The target is an HPt domain-containing protein from Desulfovibrionaceae: MLRDISRRYFADEFELNEPDVEELIQEALTTLAKGIEKLEQCFDQGHEAAELKEIAHALKGNLLNMGLPDQAQKALDVEDELEQDRELARSHFLALKRELENF

The starting antibody Fv, numbered sequentially along each chain, is: VH: QVQLVQSGAEVKKPGASVKVSCRASGYTINHYHYSWVRQAPGQGLEWMGWINVMFGETDYSQKLQGRVTMTTDTSTNTVYMELRTLQSDDTAVYYCARTVFLYSGLSPSPAFQVWGQGTTVTVSS VL: DVVMTQSPLSLPVTLGQPASISCRSSQSLVDINGNNTLNWFQQGPGQSPRRLIYKASIRYSGVPDRFSGSGSGTDFTLKISRVEAEDVGVYYCMQSLTTRATFGGGTKVEIK

Structure prediction before any mutation:
Amino acid sequence: MLRDISRRYFADEFELNEPDVEELIQEALTTLAKGIEKLEQCFDQGHEAAELKEIAHALKGNLLNMGLPDQAQKALDVEDELEQDRELARSHFLALKRELENF
Amino acid sequence: QVQLVQSGAEVKKPGASVKVSCRASGYTINHYHYSWVRQAPGQGLEWMGWINVMFGETDYSQKLQGRVTMTTDTSTNTVYMELRTLQSDDTAVYYCARTVFLYSGLSPSPAFQVWGQGTTVTVSS
Amino acid sequence: DVVMTQSPLSLPVTLGQPASISCRSSQSLVDINGNNTLNWFQQGPGQSPRRLIYKASIRYSGVPDRFSGSGSGTDFTLKISRVEAEDVGVYYCMQSLTTRATFGGGTKVEIK
Repeated sequence: MLRDISRRYFADEFELNEPDVEELIQEALTTLAKGIEKLEQCFDQGHEAAELKEIAHALKGNLLNMGLPDQAQKALDVEDELEQDRELARSHFLALKRELENF
Repeated sequence: QVQLVQSGAEVKKPGASVKVSCRASGYTINHYHYSWVRQAPGQGLEWMGWINVMFGETDYSQKLQGRVTMTTDTSTNTVYMELRTLQSDDTAVYYCARTVFLYSGLSPSPAFQVWGQGTTVTVSS
Repeated sequence: DVVMTQSPLSLPVTLGQPASISCRSSQSLVDINGNNTLNWFQQGPGQSPRRLIYKASIRYSGVPDRFSGSGSGTDFTLKISRVEAEDVGVYYCMQSLTTRATFGGGTKVEIK
């Protein structure tokens, strides 16, 4: 599961004991949830592609920092699609959001 | 086991360029950021920039913007830093460092986990 | 960019005695999660820097407990409770509030 992948990444990369790893995971999840909520709100409110791209770009960075490169790539795909096909970008974002809800 | 091994010392004249390599062993570079940090003789550490290997994204210090380029070669598991238009005050030890970001968020914080041994670059006329 | 100021620049210490190093930032280092994004590094003579402390006060694994960090906002301190010969070197603070890290000027700890 994604949580186990991220836990192992934090433990391995920072050489931390389990309470510190769990703290980092909870901080990461909180930050991720805020970014997802913000992007969804901005989609719903019809904000400009440039603003949506900034949020998607930040989500990409957050996911990579959690040791989730496959999910980071999906966020990059959303970022790249926003100028060409906003509805496709939104569809891919919602799929990514569902994938992350199983965290 | 996990190491970053940098290329050897270089002596350059003002106006030249230098390209320093940083080869990873014990793992592959693909999913990491790499920072370059330099240290002039008797001086402190100065962050130069970072590169994300997977996406090719870079960010450079304002002081060096326009003179520095960071690149990667995943086939040789190596990251590079090139500094152009060298001046005497570019004389320094140049370090590469594997970088992860600790505080996930819209403004993630770098942590430098693994450092190369350093490469001395001397710029003299 | 965030300016980091360390003091003192040089700190001669008698073996077994405490050492204290100050670091000040030009702006608050508190991130959106309320953490202080201040790090400490140690660089022994002729060596690459190594990480000591993150979030102002949390030691990395393998760092002796004689090292402790404190402070918040803009003012931070690294303490060595009992300096040992192996602690000789230059200590740097570094802000990591953004991906554009900046370092303090360093504090050279040496045995007198």

Every structure and binding effect described here is computed, not measured.

## Round 1: H:P108A

Heavy-chain (H:) residue H:P108 only grazes N65 of the target, whose residues carry no prefix. What does H:P108A do? Predicted binding is essentially unchanged, so the starting design remains the parent sequence. Alanine makes no lasting contact, and there was probably little to lose.

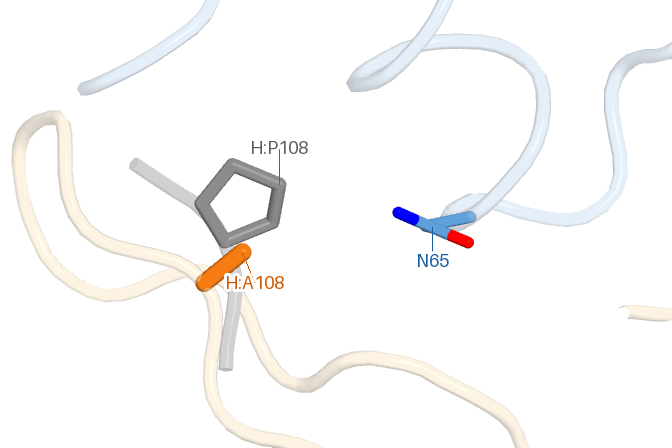
H:P108A beside N65, with the old side chain gray, the new one orange and target residues blue. Each close-up shows one of several predicted models, with close polar atoms joined by dashes; the text counts only contacts that most of the models share.

## Round 2: H:A111V

H:A111 just reaches F14, so how does H:A111V fare? It scores above the parent sequence and is kept. Valine rests against F14, as does light-chain (L:) residue L:Y60 now. The larger hydrophobic side chain plausibly fills space beside the ring.

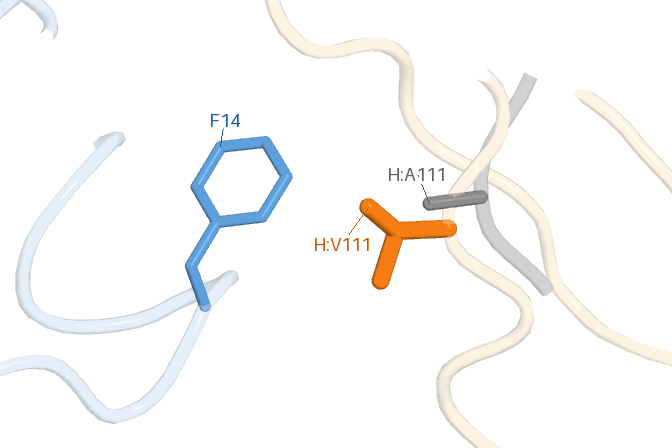
H:A111V beside target F14.

## Round 3: L:N35H

L:N35 brushes E27. What follows from L:N35H? Computed binding holds level, and the mutation is dropped. Histidine hydrogen-bonds to E23 and E27 and leans on E27, but L:Y60 leaves F14, perhaps cancelling the gain.

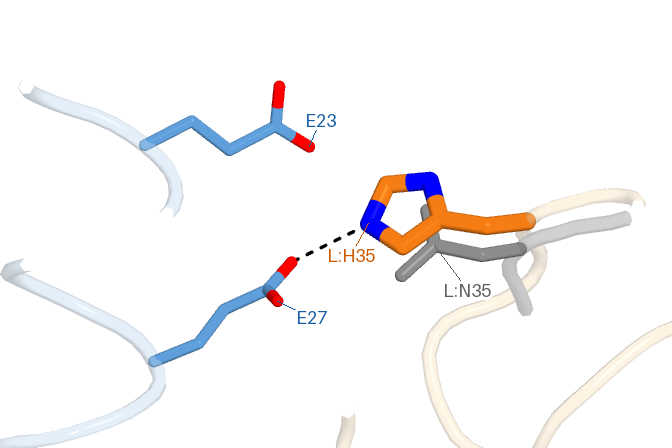
L:N35H with target E23 and E27.

## Round 4: H:H31Y

H:H31 lies against P69. Does H:H31Y matter? The predicted effect is neutral, and histidine stays. Tyrosine also covers P69, suggesting that either ring serves, although L:Y60 loses F14.

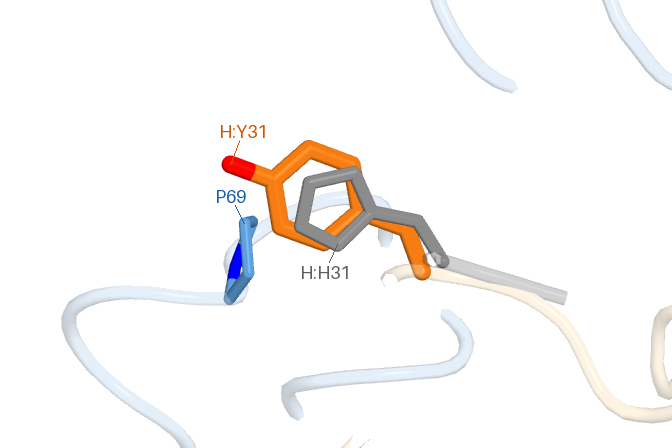
H:H31Y beside target P69.

## Round 5: H:F101N, H:G105D, L:Y60R

H:F101 rests on N65, H:G105 grazes T31, and L:Y60 covers F14 and L16. What if H:F101N, H:G105D and L:Y60R arrive together? Predicted binding is far weaker, and all are discarded. The complex cannot be placed reliably. Exchanging two aromatic rings for polar groups may be costly, but no single mutation can be blamed.

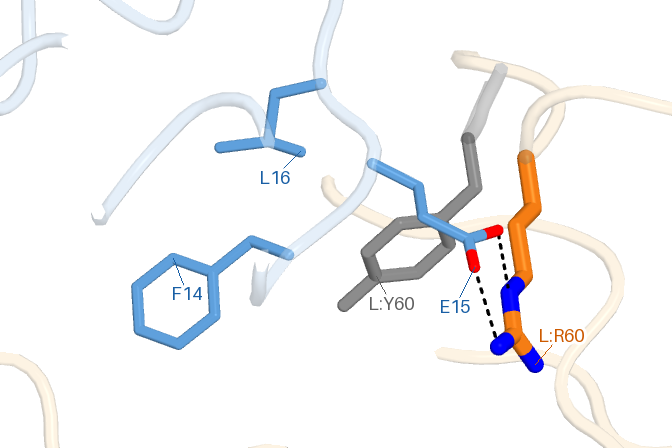
L:Y60R with target F14, E15 and L16.

## Round 6: H:P108A

H:P108 still only skims N65. How does H:P108A fare in the present parent sequence? Computed binding goes up sharply, and the mutation is kept.

Alanine again has no lasting contact. Elsewhere, H:H31 meets L64, H:F55 meets Q73, and the H:F101 backbone hydrogen-bonds to N65, while H:L102 leaves L24 and H:Y103 loses its T31 packing and N62 hydrogen bond. Removing proline may let the loop resettle. Only H:A111V separates this round from the first, so the benefit appears to depend on it.

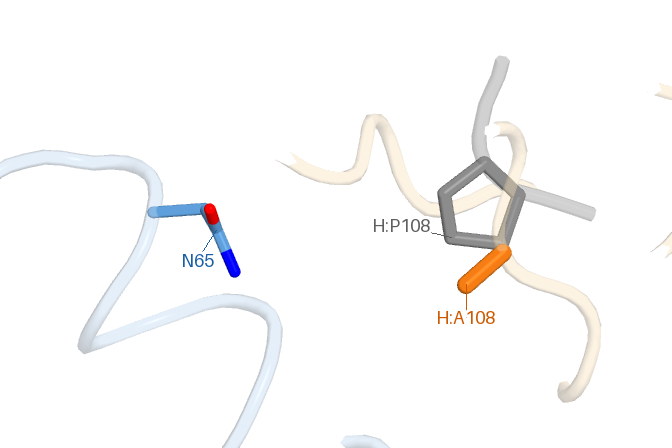
H:P108A beside target N65.

## Round 7: H:M54W

H:M54 sits against P69. What comes of H:M54W? It underperforms in silico, so methionine stays. Tryptophan reaches both L64 and P69, the H:H31 backbone bonds to Y9, and H:L102 replaces L:Y54 against L24. These contacts do not readily explain the decline.

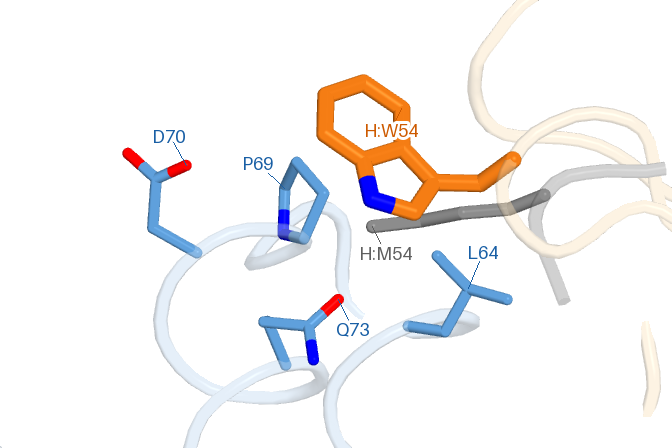
H:M54W with target L64, P69, D70 and Q73.

## Round 8: H:Y32H, H:H33Q, H:S107R

H:Y32 lies against E13 and hydrogen-bonds to it, H:H33 brushes L64 and N65, and H:S107 has no regular partner. What do H:Y32H, H:H33Q and H:S107R do together? The predicted effect is positive, and all three join the parent sequence.

H:Q33 hydrogen-bonds to N65, H:H32 only skims Y9 and E13, and H:R107 remains unengaged. H:V100 gains E13, H:L102 trades F10 for L24, and H:L106 gains A58, while H:H31 leaves L64 and L:Y60 leaves L16. The amide pairing with N65 may help, but its contribution is not isolated.

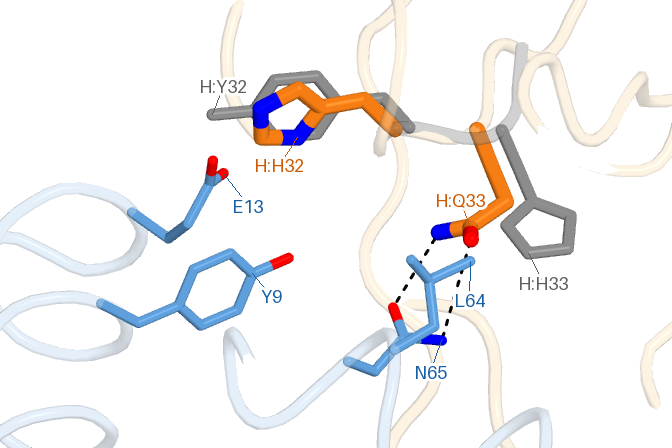
H:Y32H and H:H33Q with target Y9, E13, L64 and N65.

## Round 9: H:E57Y, L:N33S, L:S61A

H:E57 forms a salt bridge with K60, L:N33 grazes T31, and L:S61 holds E15 through packing and a backbone hydrogen bond. Where do H:E57Y, L:N33S and L:S61A lead? The variant scores far below the parent sequence and is dropped. No dependable binding mode emerges. Losing the charge pair is one possible cause among the three changes.

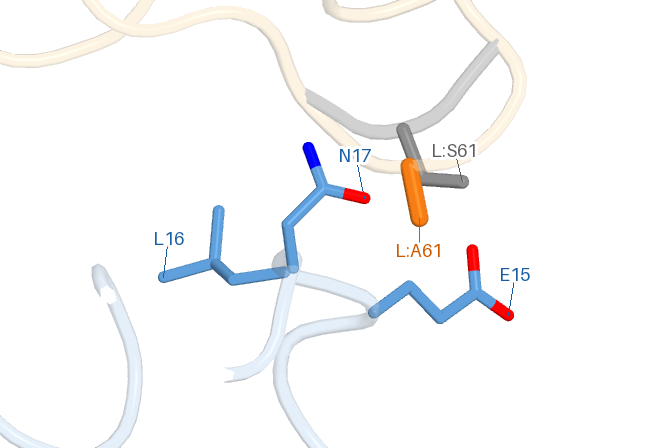
L:S61A with target E15, L16 and N17.

## Round 10: H:L102I, H:Q113F, L:S61P

H:L102 contacts F14 and L24, H:Q113 contacts F14, and L:S61 holds E15. What about H:L102I, H:Q113F and L:S61P? Computed binding goes down, and none is kept.

Isoleucine retains only L24, phenylalanine covers F14 and L16, and proline meets L16. H:Y27 gains E13 and L:K55 pairs with E23, but H:V100 loses E13, H:L106 loses A58 and H:V111 loses F14. Thinner packing around F14 may contribute, as may the lost E15 bond, since proline has no backbone NH to donate.

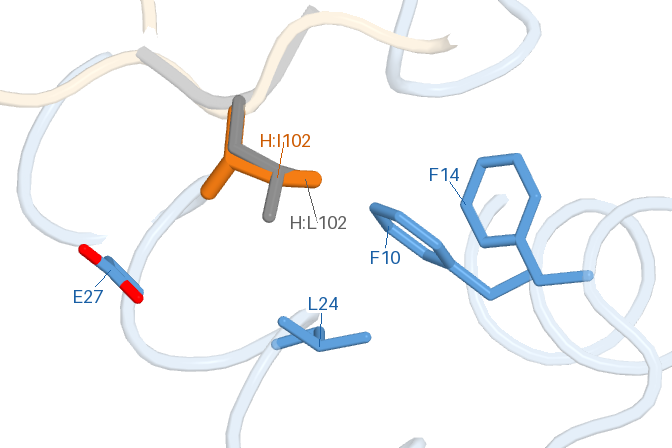
H:L102I with target F10, F14, L24 and E27.

## Round 11: H:Y103H

H:Y103 lies across A58, G61 and N62, its backbone bonded to T31. How does H:Y103H compare? The predicted effect is strongly negative, so tyrosine stays.

Histidine keeps the T31 bond, and both packs against and hydrogen-bonds to G61, N62 and N65. L:Y60 regains L16. However, this position and H:L106 both lose A58, H:F55 loses Q73 and H:L102 loses L24. Extra hydrogen bonds apparently cannot replace the larger ring's fit over small helix residues.

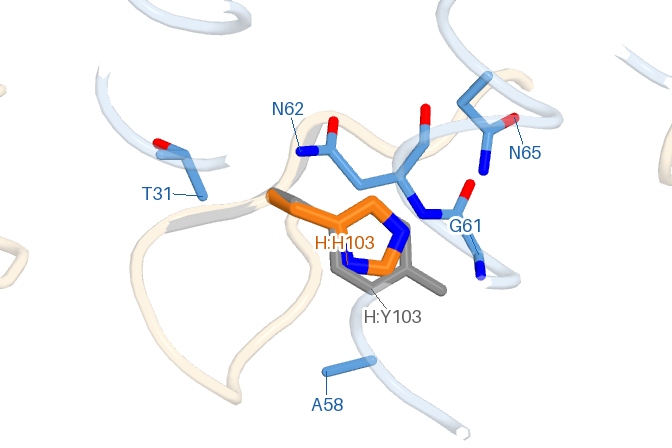
H:Y103H with target T31, A58, G61, N62 and N65.

## Round 12: H:T99K

H:T99 has no persistent contact with the target. What happens with H:T99K? It underperforms badly in silico and is rejected. With no reliable complex to inspect, one guess is that the long, charged lysine disturbs the base of the third heavy-chain loop.

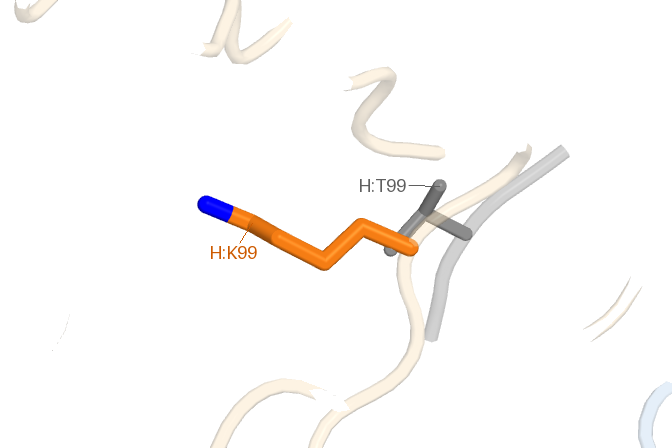
H:T99K, with no target residue near enough to draw.

## Round 13: H:V100T

H:V100 nestles among E13, F14 and N65. What does H:V100T change? It scores level with the parent sequence, which keeps valine. Threonine hydrogen-bonds to E13 and still meets F14 and N65, while H:H31, L:Y60 and H:L102 regain L64, L16 and F10, respectively. Its similar branched shape probably preserves the fit.

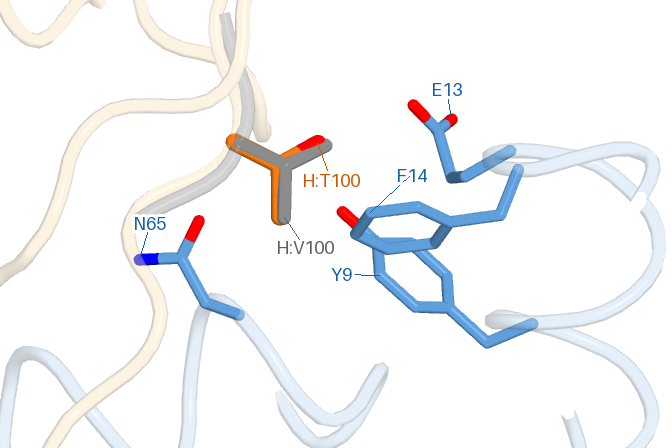
H:V100T with target Y9, E13, F14 and N65.

## Round 14: L:N33F

L:N33 lightly touches T31, so what does L:N33F bring? Computed binding goes down steeply, and asparagine stays. The variant finds no trustworthy position on the target. A bulky nonpolar ring may not suit this spot near E27 and T31.

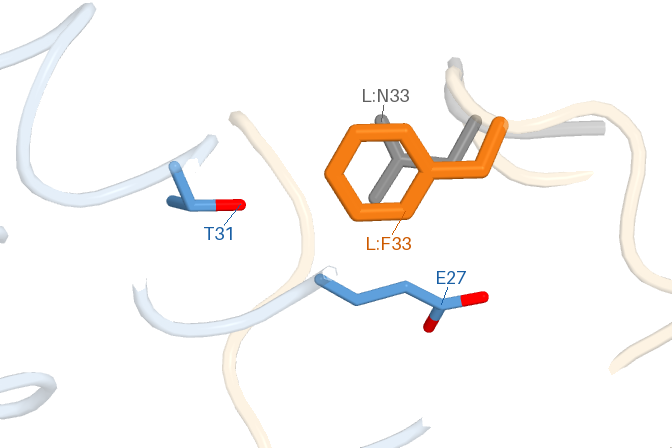
L:N33F laid onto the parent sequence's pose, with target E27 and T31.

## Round 15: L:R59Y

L:R59 just brushes L16. Does L:R59Y shift anything? Predicted binding is about the same, and the mutation is left behind. Tyrosine is equally marginal at L16, which may explain the tolerance. Elsewhere, H:L102 swaps L24 for F10 and L:Y60 regains L16.

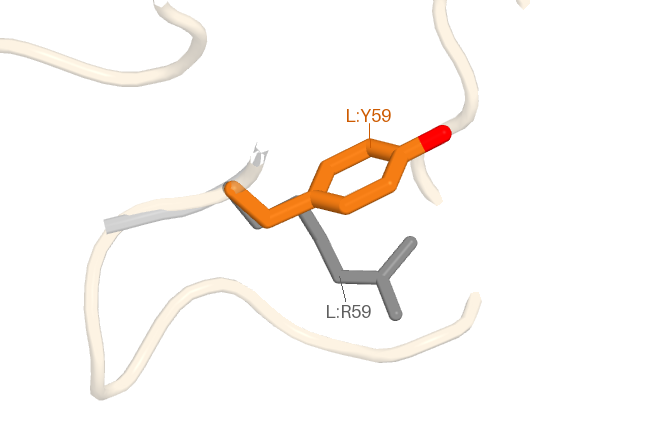
L:R59Y, with no target residue near enough to draw.

## Round 16: H:F55L, H:G105N, L:I58W

H:F55 sits among K60, L64, A72, Q73 and L76, H:G105 skims T31 and A58, and L:I58 rests on D20. How do H:F55L, H:G105N and L:I58W fare? Predicted binding is much weaker, and the set is dropped. The binding geometry is uncertain. Shrinking the well-surrounded phenylalanine could be responsible, as could crowding at either other site.

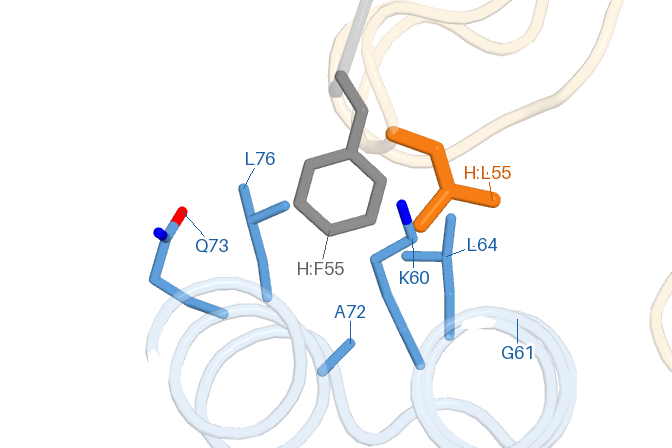
H:F55L laid onto the parent sequence's pose, with target K60, G61, L64, A72, Q73 and L76.

## Round 17: H:V100A

H:V100 still contacts E13, F14 and N65. What does H:V100A do? It scores far below the parent sequence and is not kept. Alanine reaches only F14. Although L:Y60 regains L16, H:Q33 loses its N65 bond, H:F55 loses Q73 and H:L106 loses E54. Since threonine is tolerated, this position seems to need branched bulk more than strict hydrophobicity.

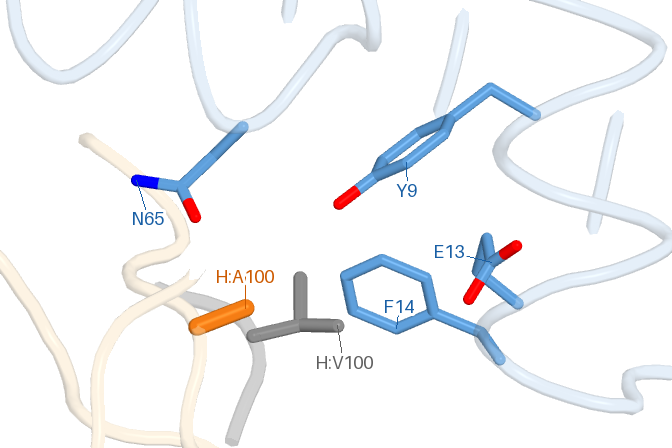
H:V100A with target Y9, E13, F14 and N65.

## The resulting design

The best design carries H:Y32H, H:H33Q, H:S107R, H:P108A and H:A111V. Its predicted binding is far stronger than the starting design's, and its interface is modelled with confidence.

Its sequence is: VH: QVQLVQSGAEVKKPGASVKVSCRASGYTINHHQYSWVRQAPGQGLEWMGWINVMFGETDYSQKLQGRVTMTTDTSTNTVYMELRTLQSDDTAVYYCARTVFLYSGLRASPVFQVWGQGTTVTVSS VL: DVVMTQSPLSLPVTLGQPASISCRSSQSLVDINGNNTLNWFQQGPGQSPRRLIYKASIRYSGVPDRFSGSGSGTDFTLKISRVEAEDVGVYYCMQSLTTRATFGGGTKVEIK

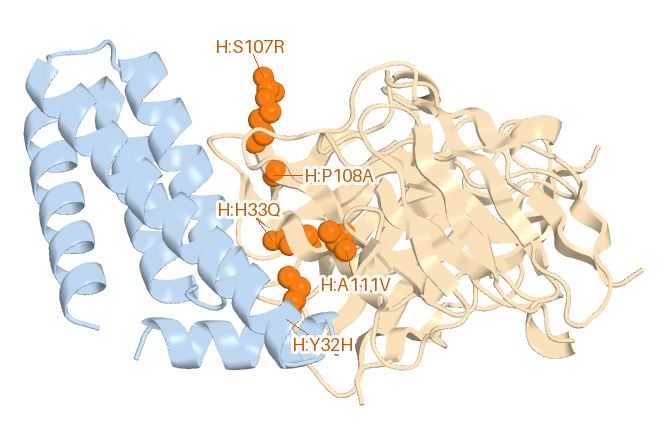
The final complex, with the target pale blue, the binder pale orange and the mutated side chains as orange spheres.

So what does this target want? The predictions favor close, largely hydrophobic packing around F14, supplied by H:V100, H:L102, H:V111, H:Q113, L:Y54 and L:Y60. They favor a valine-sized branched residue at H:100, tyrosine over histidine at H:103 against A58, G61 and N62, and alanine at H:108 once H:V111 is present.

The model also seats aromatic H:F55 beside L64 and L76, offers N65 hydrogen bonds from H:Q33 and the H:F101 backbone, and matches charges: H:E57 with K60, H:R98 with E13, L:R51 with E15 and L:K55 with E27. None of these is tested alone.

The predictions disfavor alanine at H:100, lysine at H:99, tryptophan at H:54 and phenylalanine at L:33, and they give no reason to trade snug packing for extra hydrogen bonds.